Design review: a minibinder against a DOPA 4,5-dioxygenase family protein

The site on this DOPA 4,5-dioxygenase family protein posed a problem of mixed chemistry. A helix exposing small and aliphatic side chains lay among acidic, basic and polar groups, so a binder had to cover nonpolar surface while accommodating the charges around it.

Target sequence: MSSNPHTQDHNLTNEQGNDLSNSHDSYHAHFYFDESSLALVTVLRTTIRDELGLEVGNLNTRLVGPHPQWSFAATFHHADFAAFVPWVKENRQDLSVLIHAVTGDDLIDHTEHVHWLGSAIKLDLSSF

Starting binder, 64 residues: MTPEEAAELGQELYKKGASAEKLKKRKAEAIAKIEASGKPFTQTEKSMIEVWDIWIEFIEKKEQ

Structure prediction before any mutation:
Amino acid sequence: MSSNPHTQDHNLTNEQGNDLSNSHDSYHAHFYFDESSLALVTVLRTTIRDELGLEVGNLNTRLVGPHPQWSFAATFHHADFAAFVPWVKENRQDLSVLIHAVTGDDLIDHTEHVHWLGSAIKLDLSSF
Amino acid sequence: MTPEEAAELGQELYKKGASAEKLKKRKAEAIAKIEASGKPFTQTEKSMIEVWDIWIEFIEKKEQ
């Protein structure tokens, strides 16, 4: 049970060793979008906030932090992981979504404690 | 999302150069894709249409 390599096929894993399991207290999910997907993310953000009861950030229609596309964030915790991650998979359609742990170390959180749903996007880590 | 929240984002879109014509085109393309699928509209898709309608109405008034 503890060392089954097949249990890691849902995590982003490469030569950098990126891997994400439900082993942390807190996470962010970043939903990336553009003008053509703005209506979808507006609906998803509202649903996450009002129906799922999770904390959400602003809909950013400018680049912020390491995020090279427009984005919004949701915050969720260990107890939310089992319900929220499958919900994101089922509702994101073609959006890229970054799920990362929040440990207090931004560089590690955005490099080692990450999981991509959809196409991975190259983050701008230069400010870390 | 309340109609007030949708209208506030519509104001921001207008300030950034969004047009009612471009939004109508996006709405029409989305509806056409869903109708071509042969599936009923999902709740998310219905909500997206409502959001587009609010934005279009708001921006049309600004463009007058």

All structures and outcomes here were computed predictions, with no experimental check.

Initially, the binder's third helix lay against target L38, A39, L40, T42 and V43. Its first helix reached target L38, R49 and T61, and its second met target E35 and S36. Each candidate was made from the incumbent, the best design at that point, and compared with it. Substitution positions always refer to the binder.

1. With W to M at position 55, the binder was predicted to bind far worse. The indole on the third helix had covered target L38, A39 and T42, whereas methionine reached only L38. New contacts from binder L9 to target L59 and binder V51 to target A39 apparently did not compensate in this setting.

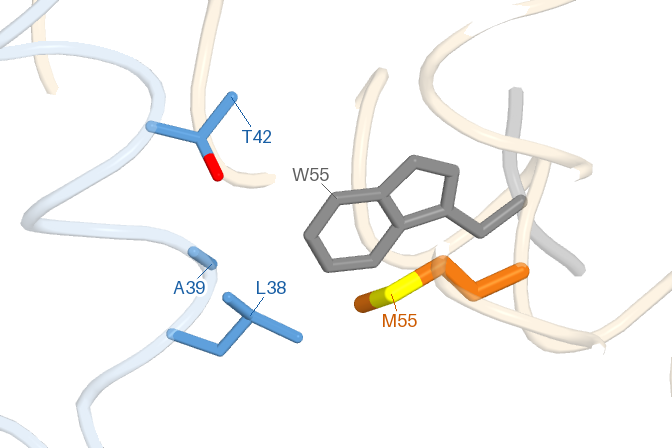
W to M at position 55 beside target L38, A39 and T42, with the old side chain gray, the new one orange and target residues blue. Only one of the repeated predictions is pictured each time, with dashes for its possible hydrogen bonds; the discussion ignores those that don't recur across predictions.

2. For R to Y at position 26, modelled affinity was far lower than the incumbent's. Arginine on the second helix had rested against target S36. The tyrosine found no lasting partner, and the binder settled into a different pose.

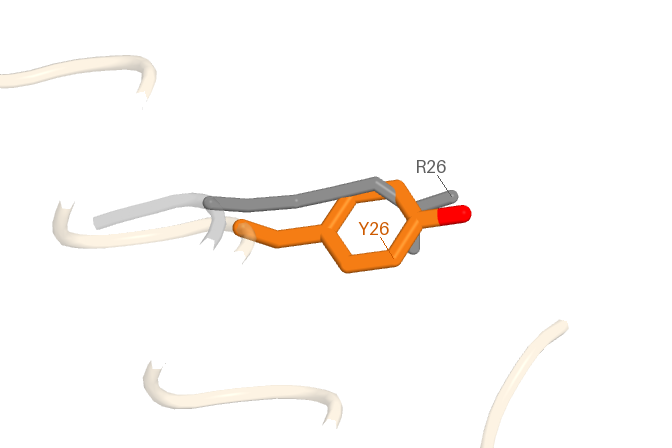
R to Y at position 26, with the old binder laid onto the new pose and no target residue near enough to draw.

3. Combining T to Q at position 44, V to K at position 51 and W to M at position 52 was very harmful to predicted binding. These third-helix residues had faced the target helix, with binder W52 on target A39 and binder V51 grazing target T42 and V43. The candidate could not be placed reliably. A charge over nonpolar surface was one possible cause, but no substitution was isolated.

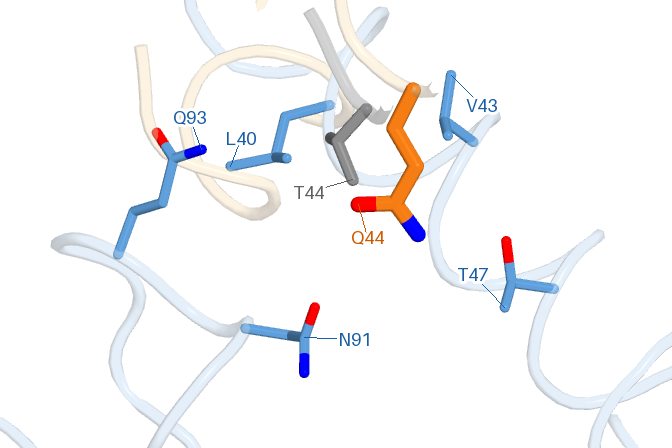
T to Q at position 44, overlaid on the earlier pose, near target L40, V43, T47, N91 and Q93.

4. Carrying M to T at position 1, R to Y at position 26 and M to R at position 48, the binder was expected to fall far short of the incumbent. No dependable pose emerged. Binder M1 had touched target T42 and T46, and binder M48 had covered target A39, L40 and V43. Arginine probably suited that hydrophobic patch poorly, though the tyrosine had already been damaging alone.

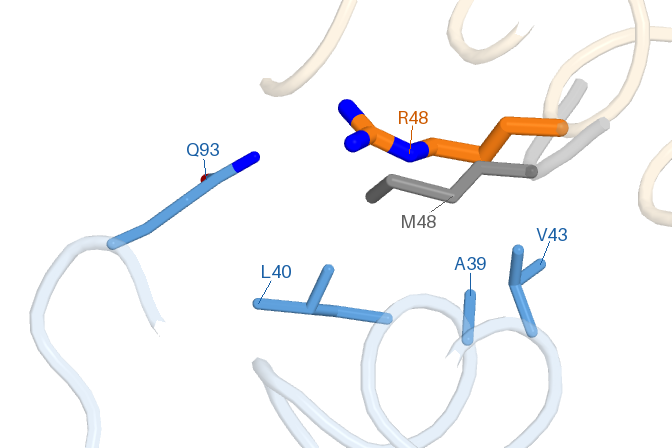
M to R at position 48, overlaid on the earlier pose, near target A39, L40, V43 and Q93.

5. The form with L to S at position 9 performed on a par with the incumbent in the predictions. This first-helix leucine had only grazed target T42 and L59, and serine held no contact, so little seemed to be at stake. The starting design remained the incumbent.

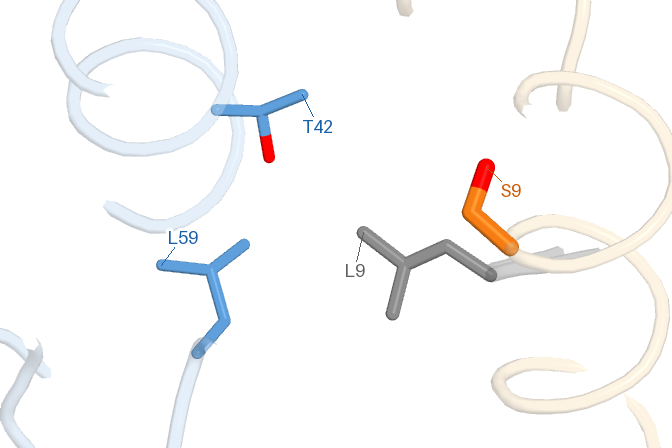
L to S at position 9, with target T42 and L59.

6. With R to K at position 26, predicted binding was worse. Lysine kept the charge but only brushed target E35 and S36. Binder K22 lost its salt bridge to target E35, while binder K16 and W55 lost target T61 and T42, respectively. Arginine's reach or shape may have helped seat the whole binder.

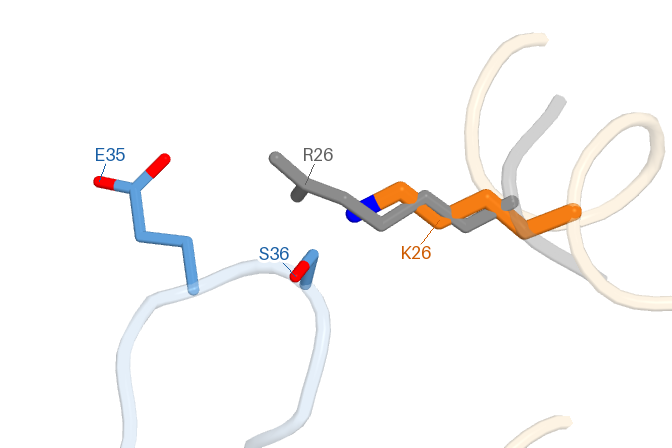
R to K at position 26, with target E35 and S36.

7. For R to Y at position 26, S to D at position 47 and W to M at position 55 together, computed affinity was higher, and this candidate became the incumbent. Tyrosine lay against target E35 and S36 and hydrogen-bonded to E35. Aspartate kept serine's contact with target V43, and methionine again covered only target L38. Binder L9, L13 and T44 gained target L59, W70 and V43, respectively, while binder E5 lost its salt bridge to target R49. Two of these substitutions had been very harmful alone, which suggested that their effects depended on one another or on the aspartate.

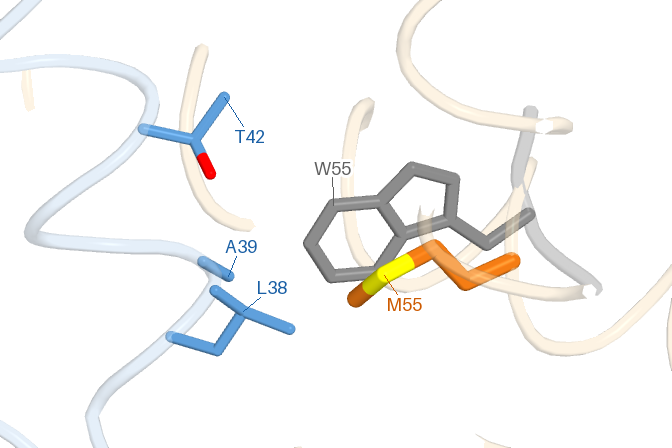
W to M at position 55, with target L38, A39 and T42.

8. Together, K to L at position 16, V to I at position 51 and M to W at position 55 made little difference to predicted binding, and were not kept. Leucine stayed against target T61 and W70 but lacked lysine's hydrogen bond to the T61 backbone. Position 51 traded target A39 for T42, and tryptophan added A39. Binder L13 lost target W70 and binder W52 lost target S36, so gains and losses may have cancelled.

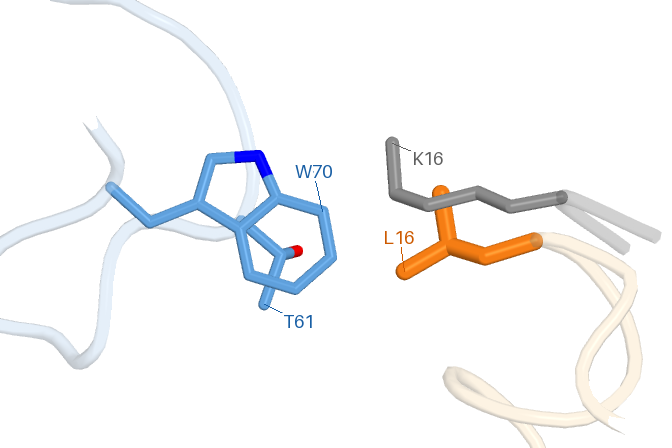
K to L at position 16, with target T61 and W70.

9. Given L to Y at position 13, K to E at position 22 and Y to H at position 26, the binder was expected to underperform the incumbent badly. All three bore on target E35. The new tyrosine lay against it, glutamate replaced a salt bridge with a like charge, and histidine lost the hydrogen bond. That carboxylate was probably left in much poorer surroundings.

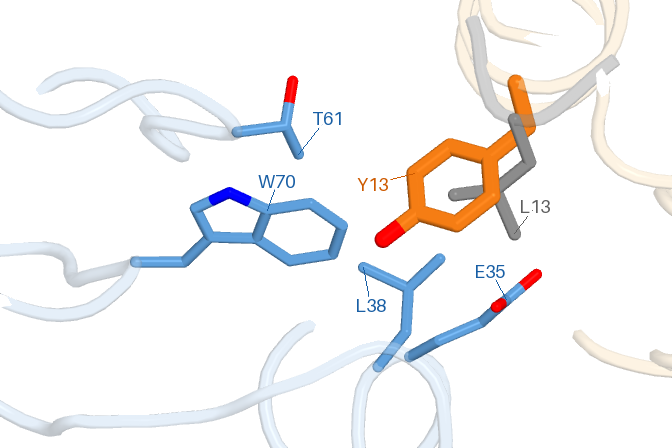
L to Y at position 13, with target E35, L38, T61 and W70.

10. The form with K to F at position 33 performed far worse in the predictions. Lysine on the second helix had made a salt bridge with target D94, which phenylalanine could not replace. The binder's placement became uncertain, suggesting that this charge pair helped fix its orientation.

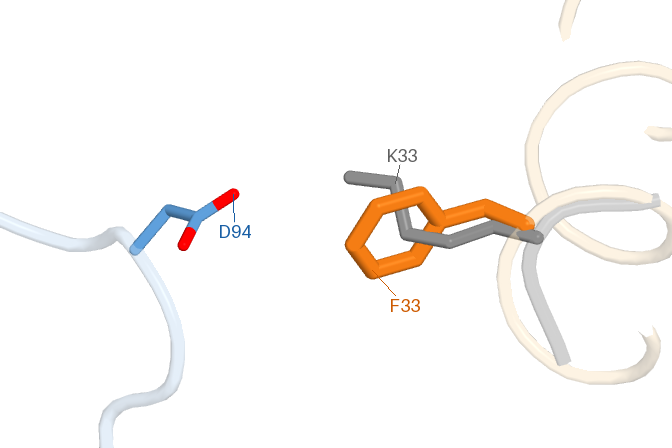
K to F at position 33, overlaid on the earlier pose, near target D94.

11. With K to Q at position 16, the binder was predicted to bind worse. Glutamine preserved the hydrogen bond to the target T61 backbone but gave up the packing against target T61 and W70, and binder T44 left target V43. Since leucine in candidate 8 had kept that packing, lysine's aliphatic stem plausibly mattered more than its hydrogen bond.

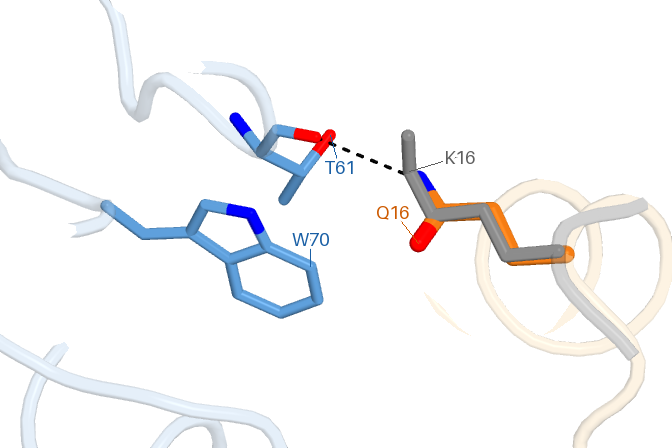
K to Q at position 16, with target T61 and W70.

12. For L to R at position 9, modelled affinity was far lower. In this incumbent the leucine sat against target T42 and L59, and arginine left the binder without a trustworthy pose. A long, charged side chain probably could not be accommodated there.

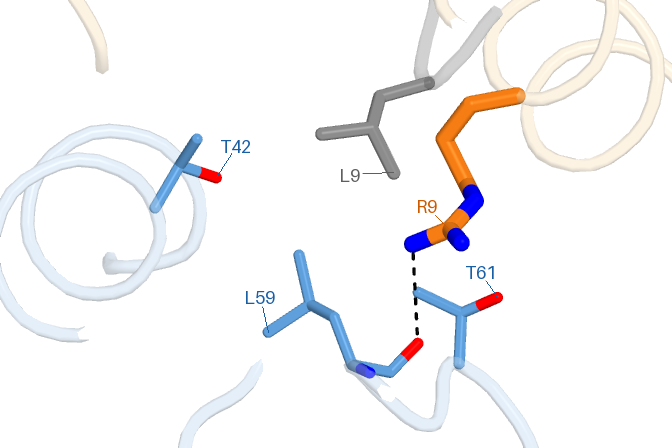
L to R at position 9, with target T42, L59 and T61.

13. The set of Y to L at position 26, D to E at position 47 and K to A at position 61 was very harmful to computed binding. Leucine still touched target E35 and S36 but offered no hydrogen bond. Glutamate kept target V43, and binder position 61 had no regular partner before or after. The missing bond was the only evident loss and may not have explained so large a drop.

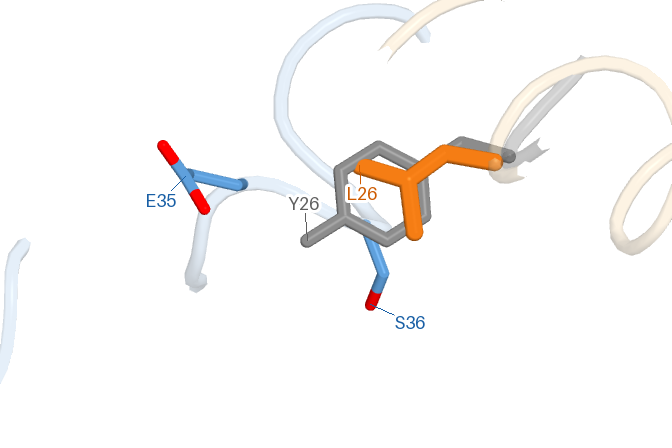
Y to L at position 26, with target E35 and S36.

14. With K to E at position 22, Y to L at position 26 and D to S at position 47 included, the binder was expected to trail the incumbent by a wide margin. Serine maintained the contact with target V43. As in candidate 9, target E35 lost both its salt bridge and its hydrogen bond and faced another carboxylate, making repulsion a likely contributor.

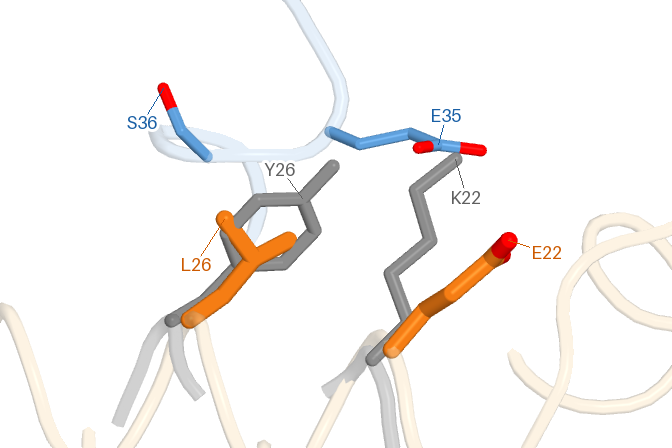
Y to L at position 26 and K to E at position 22, with target E35 and S36.

15. The form with E to R at position 12, L to D at position 13 and Y to W at position 26 fared far worse in the predictions. Position 12 remained marginal. Aspartate abandoned target L38 and W70 and put negative charge near target E35, with which tryptophan made no hydrogen bond. Binder L9 and K16 lost target L59 and W70, respectively, and binder T44 exchanged target V43 for a hydrogen bond to target N91. The blame could not be divided.

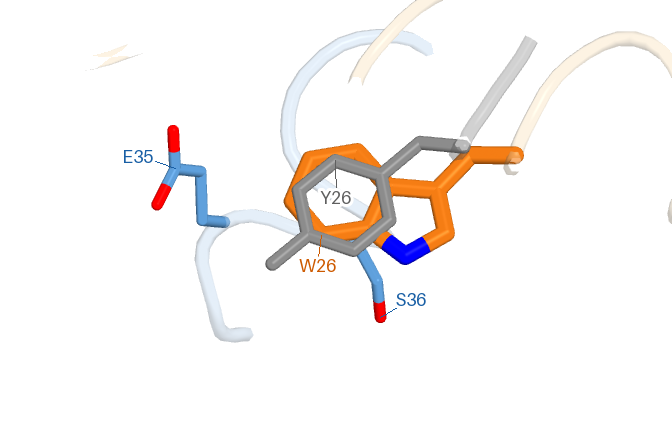
Y to W at position 26, with target E35 and S36.

16. With Y to L at position 26 alone, predicted binding was worse. Contact with target E35 and S36 survived while the hydrogen bond disappeared, pointing to a contribution from the tyrosine hydroxyl. The drop was smaller than in candidates 13 and 14, so their other substitutions probably added harm.

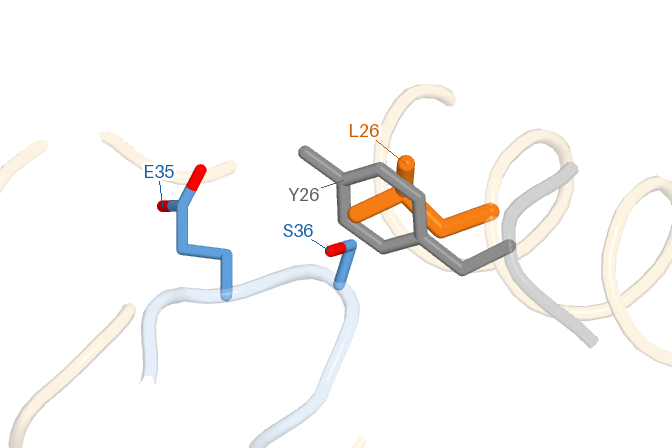
Y to L at position 26, beside target E35 and S36.

17. For L to S at position 9, computed affinity was higher, and this candidate became the incumbent. Serine gave up target L59 but touched target L38 and hydrogen-bonded to target T42. Binder E5 gained salt bridges to target R45 and R49 and a hydrogen bond to target T46, although binder T44 left target V43. The smaller residue may have let the first helix settle closer. The same substitution had been neutral in candidate 5, so its benefit apparently required the background from candidate 7.

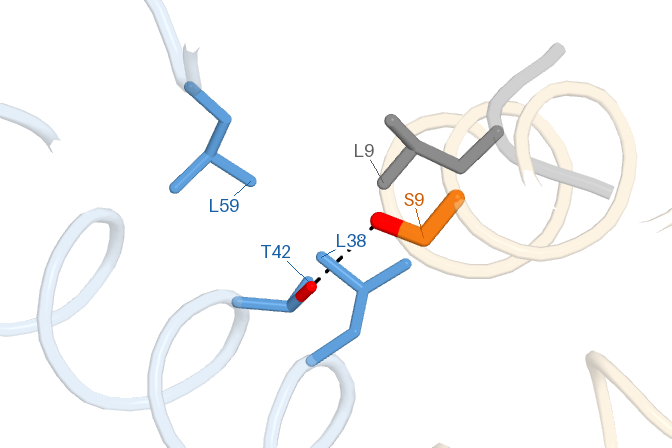
L to S at position 9, with target L38, T42 and L59.

18. Combining S to L at position 9, Y to L at position 26 and D to S at position 47 was harmful to predicted binding. The hydrogen bonds to target T42 and E35 vanished, binder E5 lost target R45 and T46, and binder L13 lost target E35. Position 47 stayed on target V43. This sequence differed from candidate 14 only in retaining binder K22, yet it fell less far against a stronger incumbent, which supported a role for that lysine.

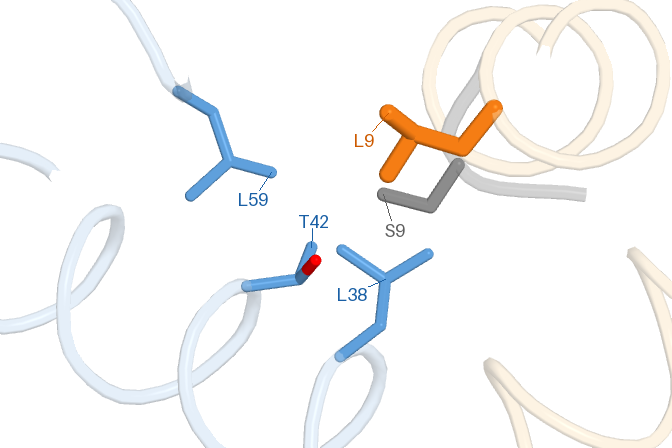
S to L at position 9, with target L38, T42 and L59.

The best design was candidate 17, predicted to bind far better than the start. It carried L to S at position 9, R to Y at position 26, S to D at position 47 and W to M at position 55.

Final sequence: MTPEEAAESGQELYKKGASAEKLKKYKAEAIAKIEASGKPFTQTEKDMIEVWDIMIEFIEKKEQ

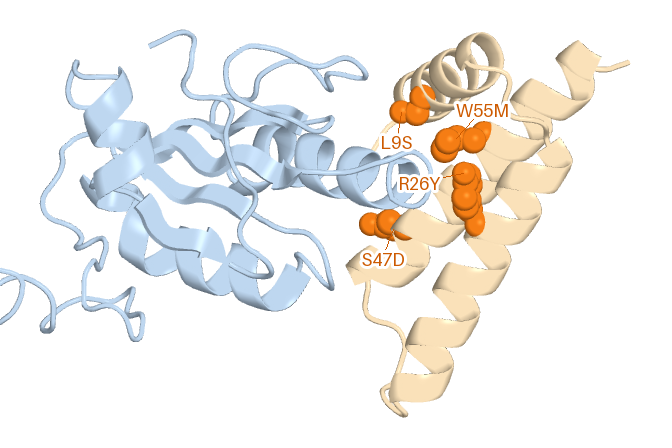
The final complex, with the target pale blue, the binder pale orange and side chains that differ from the start as orange spheres.

The predictions favored a nonpolar center with matched polar partners around it. Binder M48, V51, W52 and M55 covered the target helix from L38 to V43, while binder L13 and the aliphatic stem of K16 met target W70. Target E35 was best served by a positive charge at binder position 22 and a hydrogen-bonding tyrosine at 26, and target D94 by lysine at 33. A small hydroxyl residue at binder position 9 suited target T42, accompanied by glutamate at 5 facing target R45 and R49. Binder D47 belonged to the favored combination, though its contacts did not explain its role.

The predictions disfavored acidic residues near target E35, arginine at binder position 9, glutamine at 16 and phenylalanine at 33. Positive charges at binder positions 48 and 51 also looked unsuitable, although they appeared only alongside other substitutions. Binder S9, Y26, D47 and M55 were favored as a set, since three of the four had been neutral or very harmful when placed singly in the starting design.